The site on the FDX-ACB domain of the Mesorhizobium japonicum phenylalanine--tRNA ligase beta subunit poses a mixed chemical problem. An exposed strand edge lies beside a hydrophobic patch, with acidic and basic side chains around both, so a 65-residue minibinder must match backbone, shape and charge at once. All structures and binding effects here are inferred by computation, not observed in experiments.

Target sequence: SAFQAVKRDFAFVVDKAVEAGTLVRAALAADKKLITAVSVFDIFEGASLGADKKSIAIEVSIQPVEKTLTDEDFEALAKRVVENVGKQTGGVLR

Starting binder: DWRDYDFEPDADGDVVRVVARASGERYRFEREDGWIDYLDSRGRPVPDEIRDALRRAFVEWRRAQ

In the starting design, binder Ile36 pairs its backbone with target Asp9, while binder Trp35 lies between that target strand and a helix. The binder's own helix presents arginines to target Asp9, Asp42 and Glu59. Each variant is made from, and compared with, the current lead, initially this design.

Arg55Phe with Arg62Trp is predicted to diminish binding greatly. In the lead's helix, Arg55 forms salt bridges with target Asp9 and Glu59, and Arg62 forms one with Asp42. The variant cannot be placed reliably on the target. Aromatic rings cannot replace those charge pairs, which may explain the loss, though neither substitution is isolated.

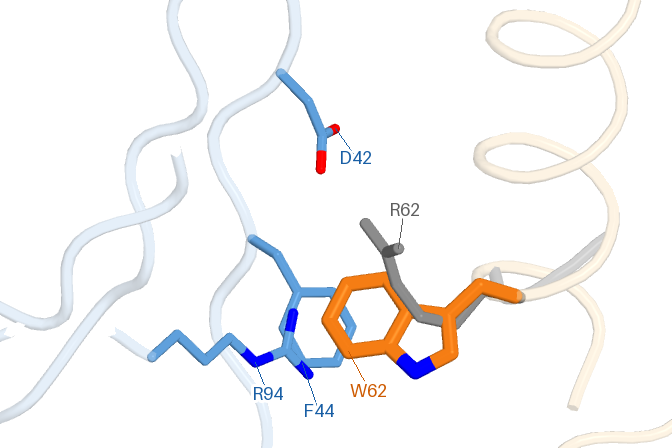
Arg62Trp, with the variant laid onto the earlier pose, shows the old side chain in gray, the new in orange, and target Asp42, Phe44 and Arg94 in blue. Throughout, dashed lines are the polar contacts of just the one model drawn; the text counts only contacts that most of the models share.

Gly34Glu with Tyr38His is predicted to destabilize the complex severely. The lead's loop residue Gly34 grazes target Asp9, Phe10 and Leu93, while Tyr38, on the fourth strand, hydrogen-bonds to Asp9. No dependable binding geometry emerges, so there are no new contacts to explain the result.

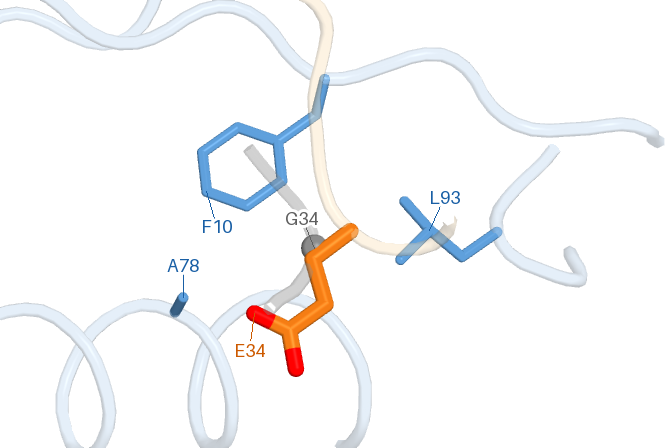
Gly34Glu is shown with target Phe10, Ala78 and Leu93.

Asp33Tyr is predicted to boost binding greatly. The binder's loop aspartate holds a negative charge close to Glu75 on the target helix, and tyrosine rests against the same residue without one. Relief of repulsion and a broad packing surface probably both help. Nearby, binder Asp37 gains a salt bridge with target Arg8, although binder Arg62 loses its bridge to Asp42. This variant becomes the current lead.

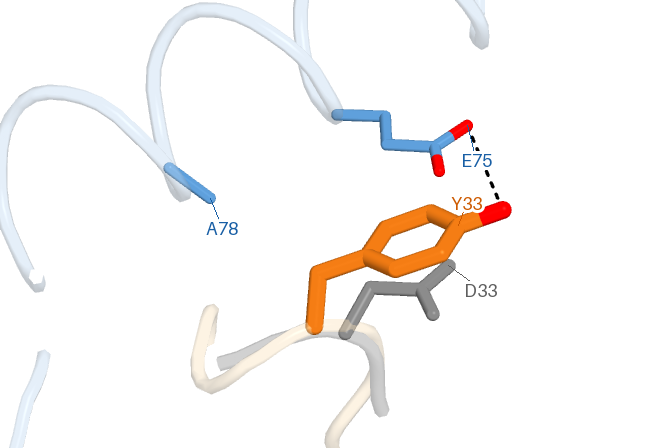
Asp33Tyr is shown with target Glu75 and Ala78.

Together, Asp37His and Arg63Lys are predicted to diminish binding. On the fourth strand, histidine trades the salt bridge with target Arg8 for a hydrogen bond. On the helix, lysine still pairs with target Asp42 but lacks arginine's hydrogen bond to the Ile43 backbone and its contact with Phe44. Either change could be responsible.

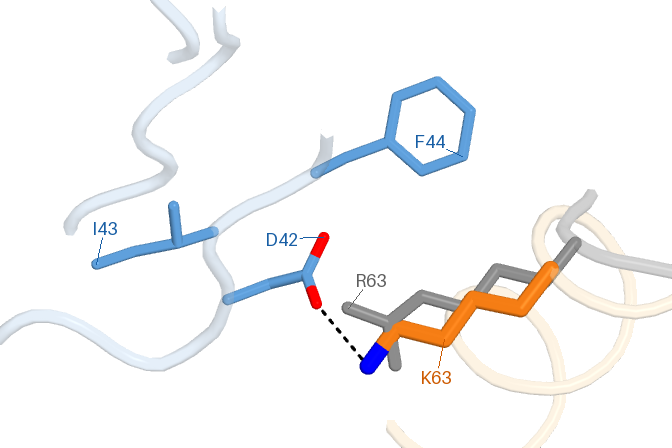
Arg63Lys appears beside target Asp42, Ile43 and Phe44.

Tyr33Lys is predicted to destabilize the complex. Despite its complementary charge, lysine only brushes target Glu75, where tyrosine packs, and binder Trp35 loses its hydrogen bond to the target Phe74 backbone. Packing appears more useful here than a positive charge on a flexible chain.

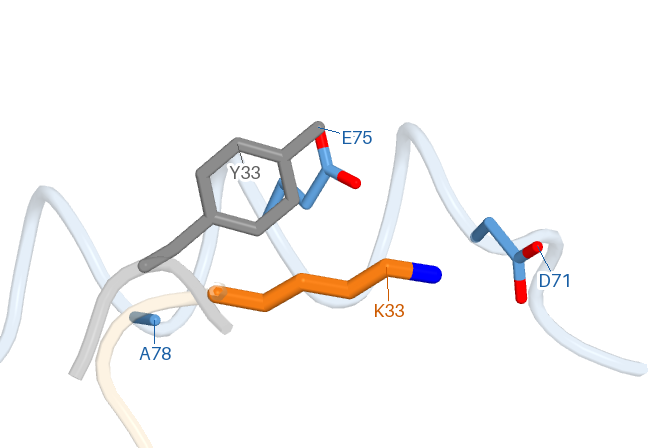
Tyr33Lys is drawn with target Asp71, Glu75 and Ala78.

Arg63Gly is predicted to diminish binding sharply. Glycine gives up all of arginine's contacts with target Asp42, Ile43 and Phe44. Binder Arg62 picks up a salt bridge to Asp42, but apparently cannot stand in for a side chain that supplies charge, a hydrogen bond and packing together.

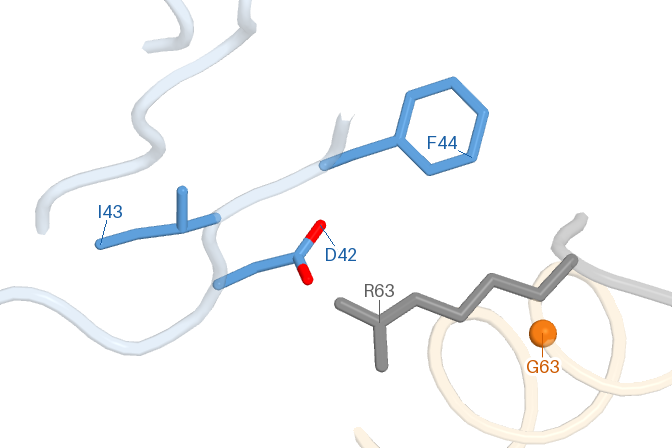
Arg63Gly is shown with target Asp42, Ile43 and Phe44.

With Asp48Ser and Val59Leu, both in the binder helix, predicted binding is essentially unchanged. Serine drops the salt bridge to target Lys7, while leucine keeps valine's contact with Asp42 and also reaches Phe41. The effects may be small or may cancel, and neither substitution is carried forward.

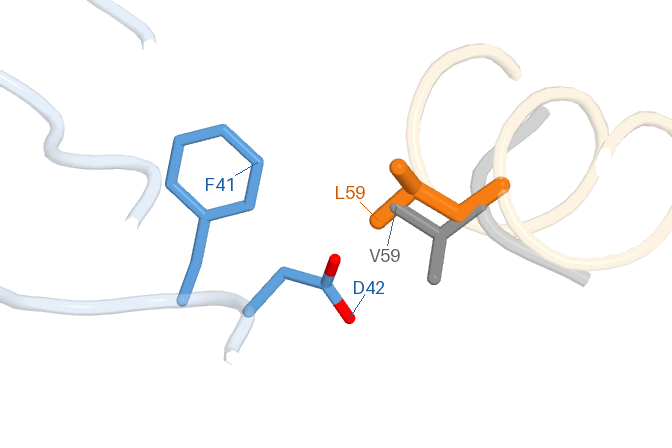
Val59Leu appears beside target Phe41 and Asp42.

Arg62Tyr is predicted to leave the complex about as stable as before. This helix arginine sits near the like charge of target Arg94, whereas tyrosine hydrogen-bonds to Asp42 and lies against Phe44. The contacts look more favorable and do not explain the lack of gain. The lead keeps Arg62.

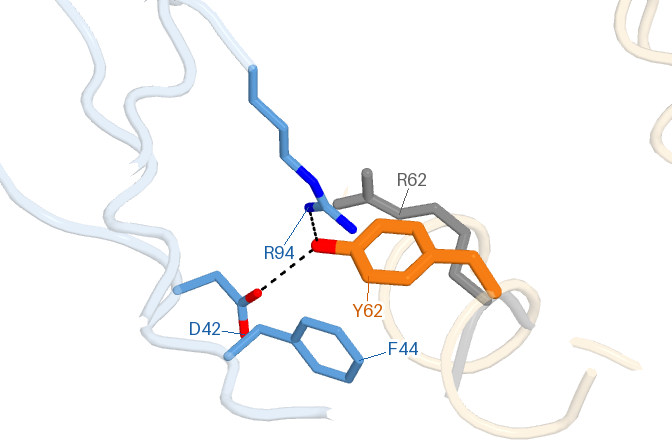
Arg62Tyr is drawn with target Asp42, Phe44 and Arg94.

Combining Gly34Ala and Arg63Tyr is predicted to destabilize the complex greatly. Tyrosine preserves the hydrogen bond to target Ile43 but loses the Asp42 salt bridge and Phe44 packing. Alanine adds only a glancing contact with target Ala78, and its binder neighbor Trp35 loses touch with Val60 and Ile62. Both sites may contribute.

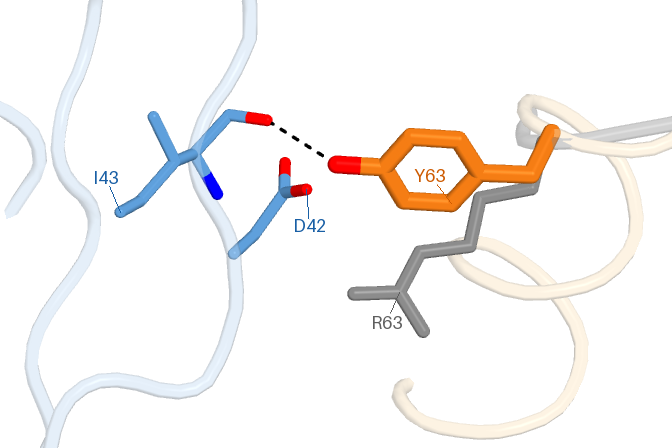
Arg63Tyr is shown with target Asp42 and Ile43, the old binder laid onto the new pose.

Glu32Lys with Trp35Met is predicted to boost binding. On the third strand, Glu32 has no lasting target contact, but lysine forms a salt bridge with Asp71, which binder Tyr33 now also packs against and hydrogen-bonds. Methionine retains contact with target Arg8, Phe10, Phe74 and Ala78, giving up tryptophan's reach to Val60, Ile62 and Leu77 and its hydrogen bond. The new hold on Asp71 may outweigh those losses, though the substitutions cannot be credited separately. Both enter the current lead.

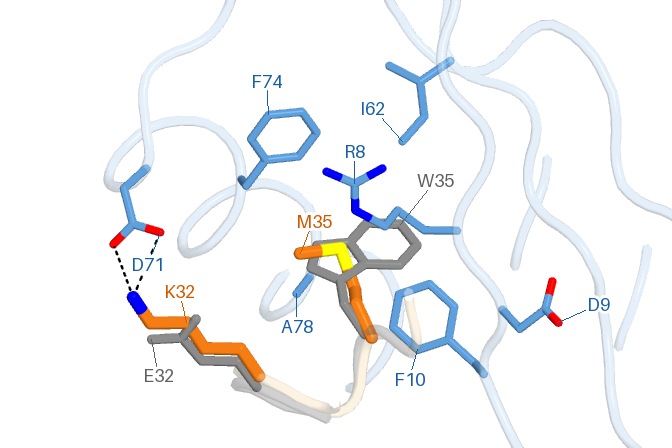
Trp35Met and Glu32Lys are shown with target Arg8, Asp9, Phe10, Ile62, Asp71, Phe74 and Ala78.

Asp37Ser with Arg44Glu is predicted to have little effect on binding. Serine replaces the salt bridge to target Arg8 with a hydrogen bond, and binder loop position 44 makes no persistent target contact with either charge. The lead stays as it is.

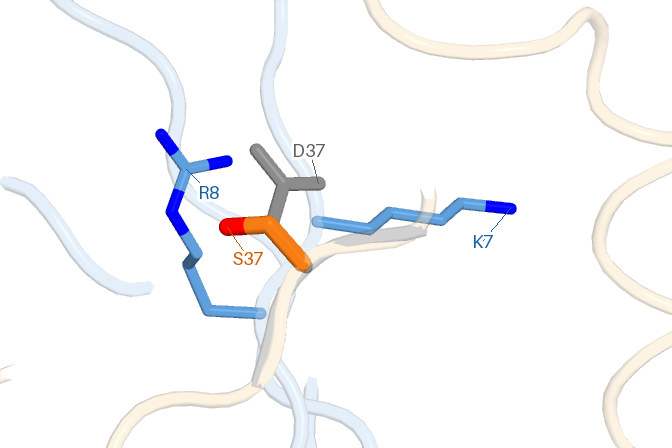
Asp37Ser appears beside target Lys7 and Arg8.

After Ser41Ala, the predicted stability of the complex is much the same. Neither side chain engages the target from this binder loop, which fits the outcome, and serine is retained.

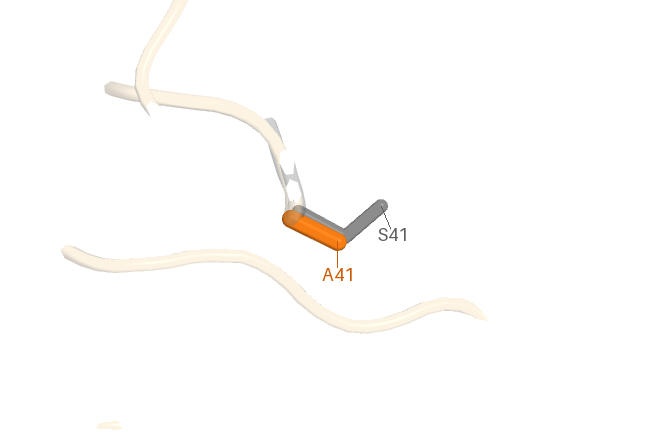
Ser41Ala is shown with no target residue near enough to draw.

Met35Lys is predicted to diminish binding steeply. Of methionine's packing partners, lysine keeps only target Phe10, and it pairs instead with Glu75. The binder shifts, and its Lys32 and Tyr33 release target Asp71. A charged tip seems poorly suited to this hydrophobic patch, even when it finds a salt bridge nearby.

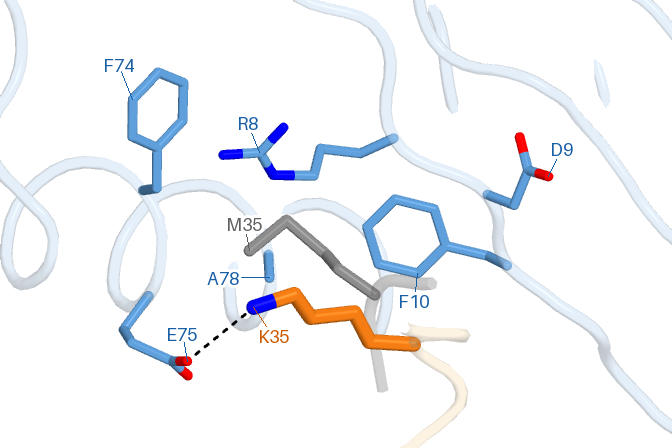
Met35Lys is drawn with target Arg8, Asp9, Phe10, Phe74, Glu75 and Ala78.

Tyr33Asn is predicted to destabilize the complex markedly. Asparagine loses tyrosine's contacts with target Asp71 and Glu75 and merely skims Val82 and Leu93. Binder Lys32 also loses its salt bridge. Since asparagine is neutral too, tyrosine's value probably includes the reach and surface of its ring, beyond the absence of negative charge.

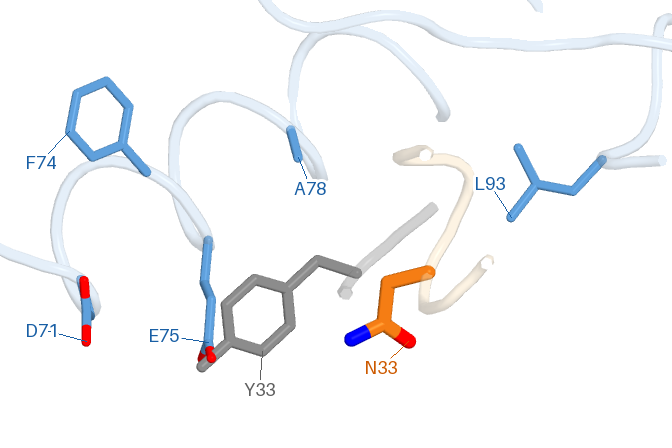
Tyr33Asn is shown with target Asp71, Phe74, Glu75, Ala78 and Leu93.

On its own, Asp37Ser is predicted to leave binding about level. A hydrogen bond to target Arg8 again replaces the salt bridge and packing, suggesting that this charge pair is dispensable. The lead retains Asp37.

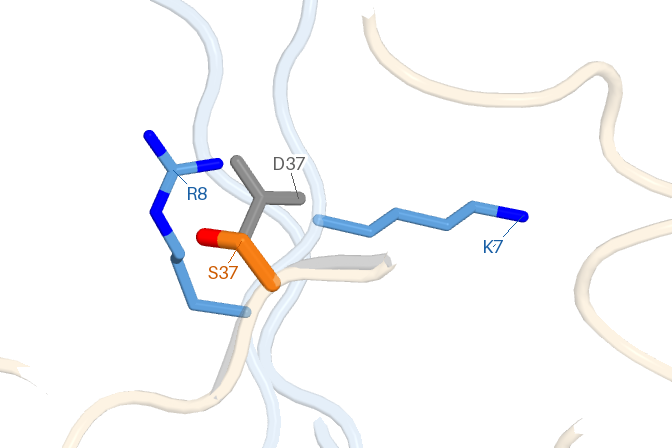
Asp37Ser is drawn with target Lys7 and Arg8.

Arg51Thr is predicted to diminish binding greatly. In the current lead, this helix arginine bridges target Asp9 and Glu59, while threonine holds no steady target contact. It is presumably too short to reach these carboxylates, and it has no charge to offset them or binder Asp52, which lies near Glu59.

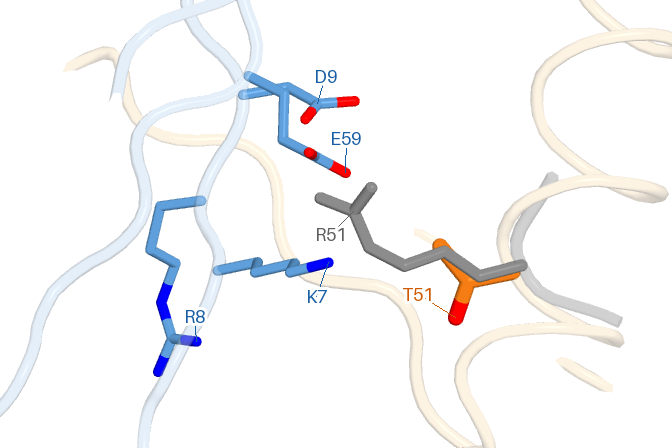
Arg51Thr appears with target Lys7, Arg8, Asp9 and Glu59.

Met35Val with Arg63Leu is predicted to destabilize the complex severely. The short, branched valine reaches only Phe10 in the target's hydrophobic patch, and leucine loses arginine's hold on Asp42, Ile43 and Phe44. The binder shifts and its contacts with target Asp71 disappear. With both regions disturbed, valine's share is uncertain.

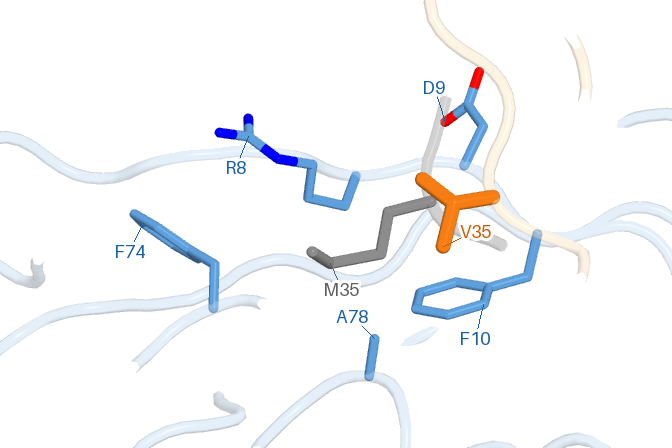
Met35Val is shown with target Arg8, Asp9, Phe10, Phe74 and Ala78.

Gly34Met is predicted to diminish binding sharply. Where glycine hardly meets the target, methionine packs against Ala78, Lys79, Val82 and Leu93, so the contacts do not account for the loss. The loop may need glycine's small size or backbone freedom, which would also fit the variants containing Glu34 and Ala34.

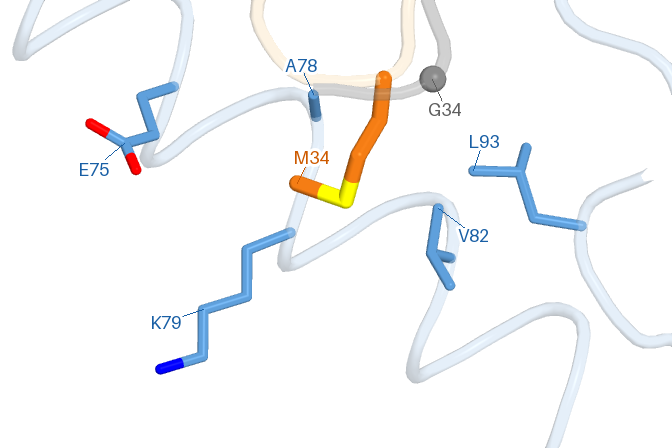
Gly34Met is drawn with target Glu75, Ala78, Lys79, Val82 and Leu93.

Asp37Trp with Asp48Glu is predicted to destabilize the complex greatly. Tryptophan lies against target Arg8 without a salt bridge, while glutamate keeps the bridge to Lys7 and adds packing. Binder Tyr33 loses its hydrogen bond to target Asp71. Because serine is tolerated at binder position 37, bulk is a likelier problem there than lost charge, but Glu48 may also contribute.

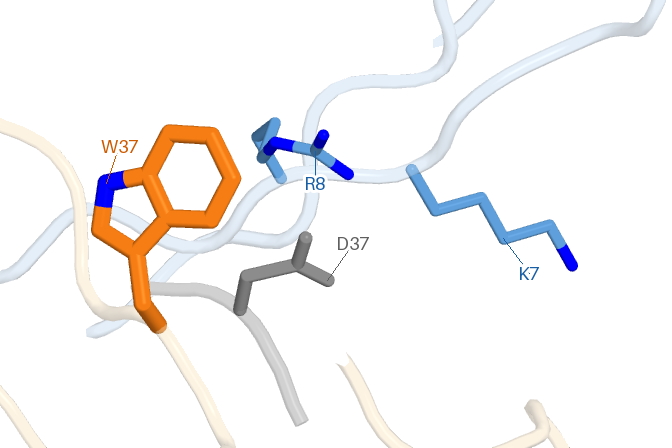
Asp37Trp appears beside target Lys7 and Arg8.

The best design overall carries Glu32Lys, Asp33Tyr and Trp35Met. Together they are predicted to boost binding greatly over the start, with a confidently modelled interface.

Final binder: DWRDYDFEPDADGDVVRVVARASGERYRFERKYGMIDYLDSRGRPVPDEIRDALRRAFVEWRRAQ

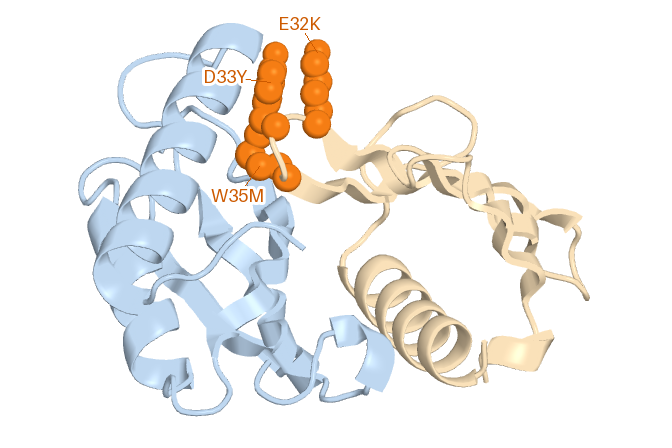
The whole final complex shows the target in pale blue, the binder in pale orange and the side chains that differ from the start as orange spheres.

For this target, the predictions favor a binder that pairs with the strand edge at Asp9, here through binder Ile36 with support from Tyr38, and is anchored on either side. Toward the target helix, they favor tyrosine at binder position 33 against Asp71 and Glu75, glycine at 34, and a long hydrophobic side chain at 35 against Phe10, Phe74 and Ala78. The best combination tried has Met35 alongside Lys32, which pairs with target Asp71.

On the binder helix, they favor Arg51 for target Asp9 and Glu59, and Arg63 for Asp42, Ile43 and Phe44. Binder Arg55 and Tyr38 seem worth keeping, though the evidence comes only from paired substitutions. Binder positions 37, 41, 44, 48, 59 and 62 tolerate certain changes without predicted gain. The predictions argue against aspartate, asparagine or lysine at 33, added bulk at 34, a positive charge at 35, and removal of the arginines at 51 and 63.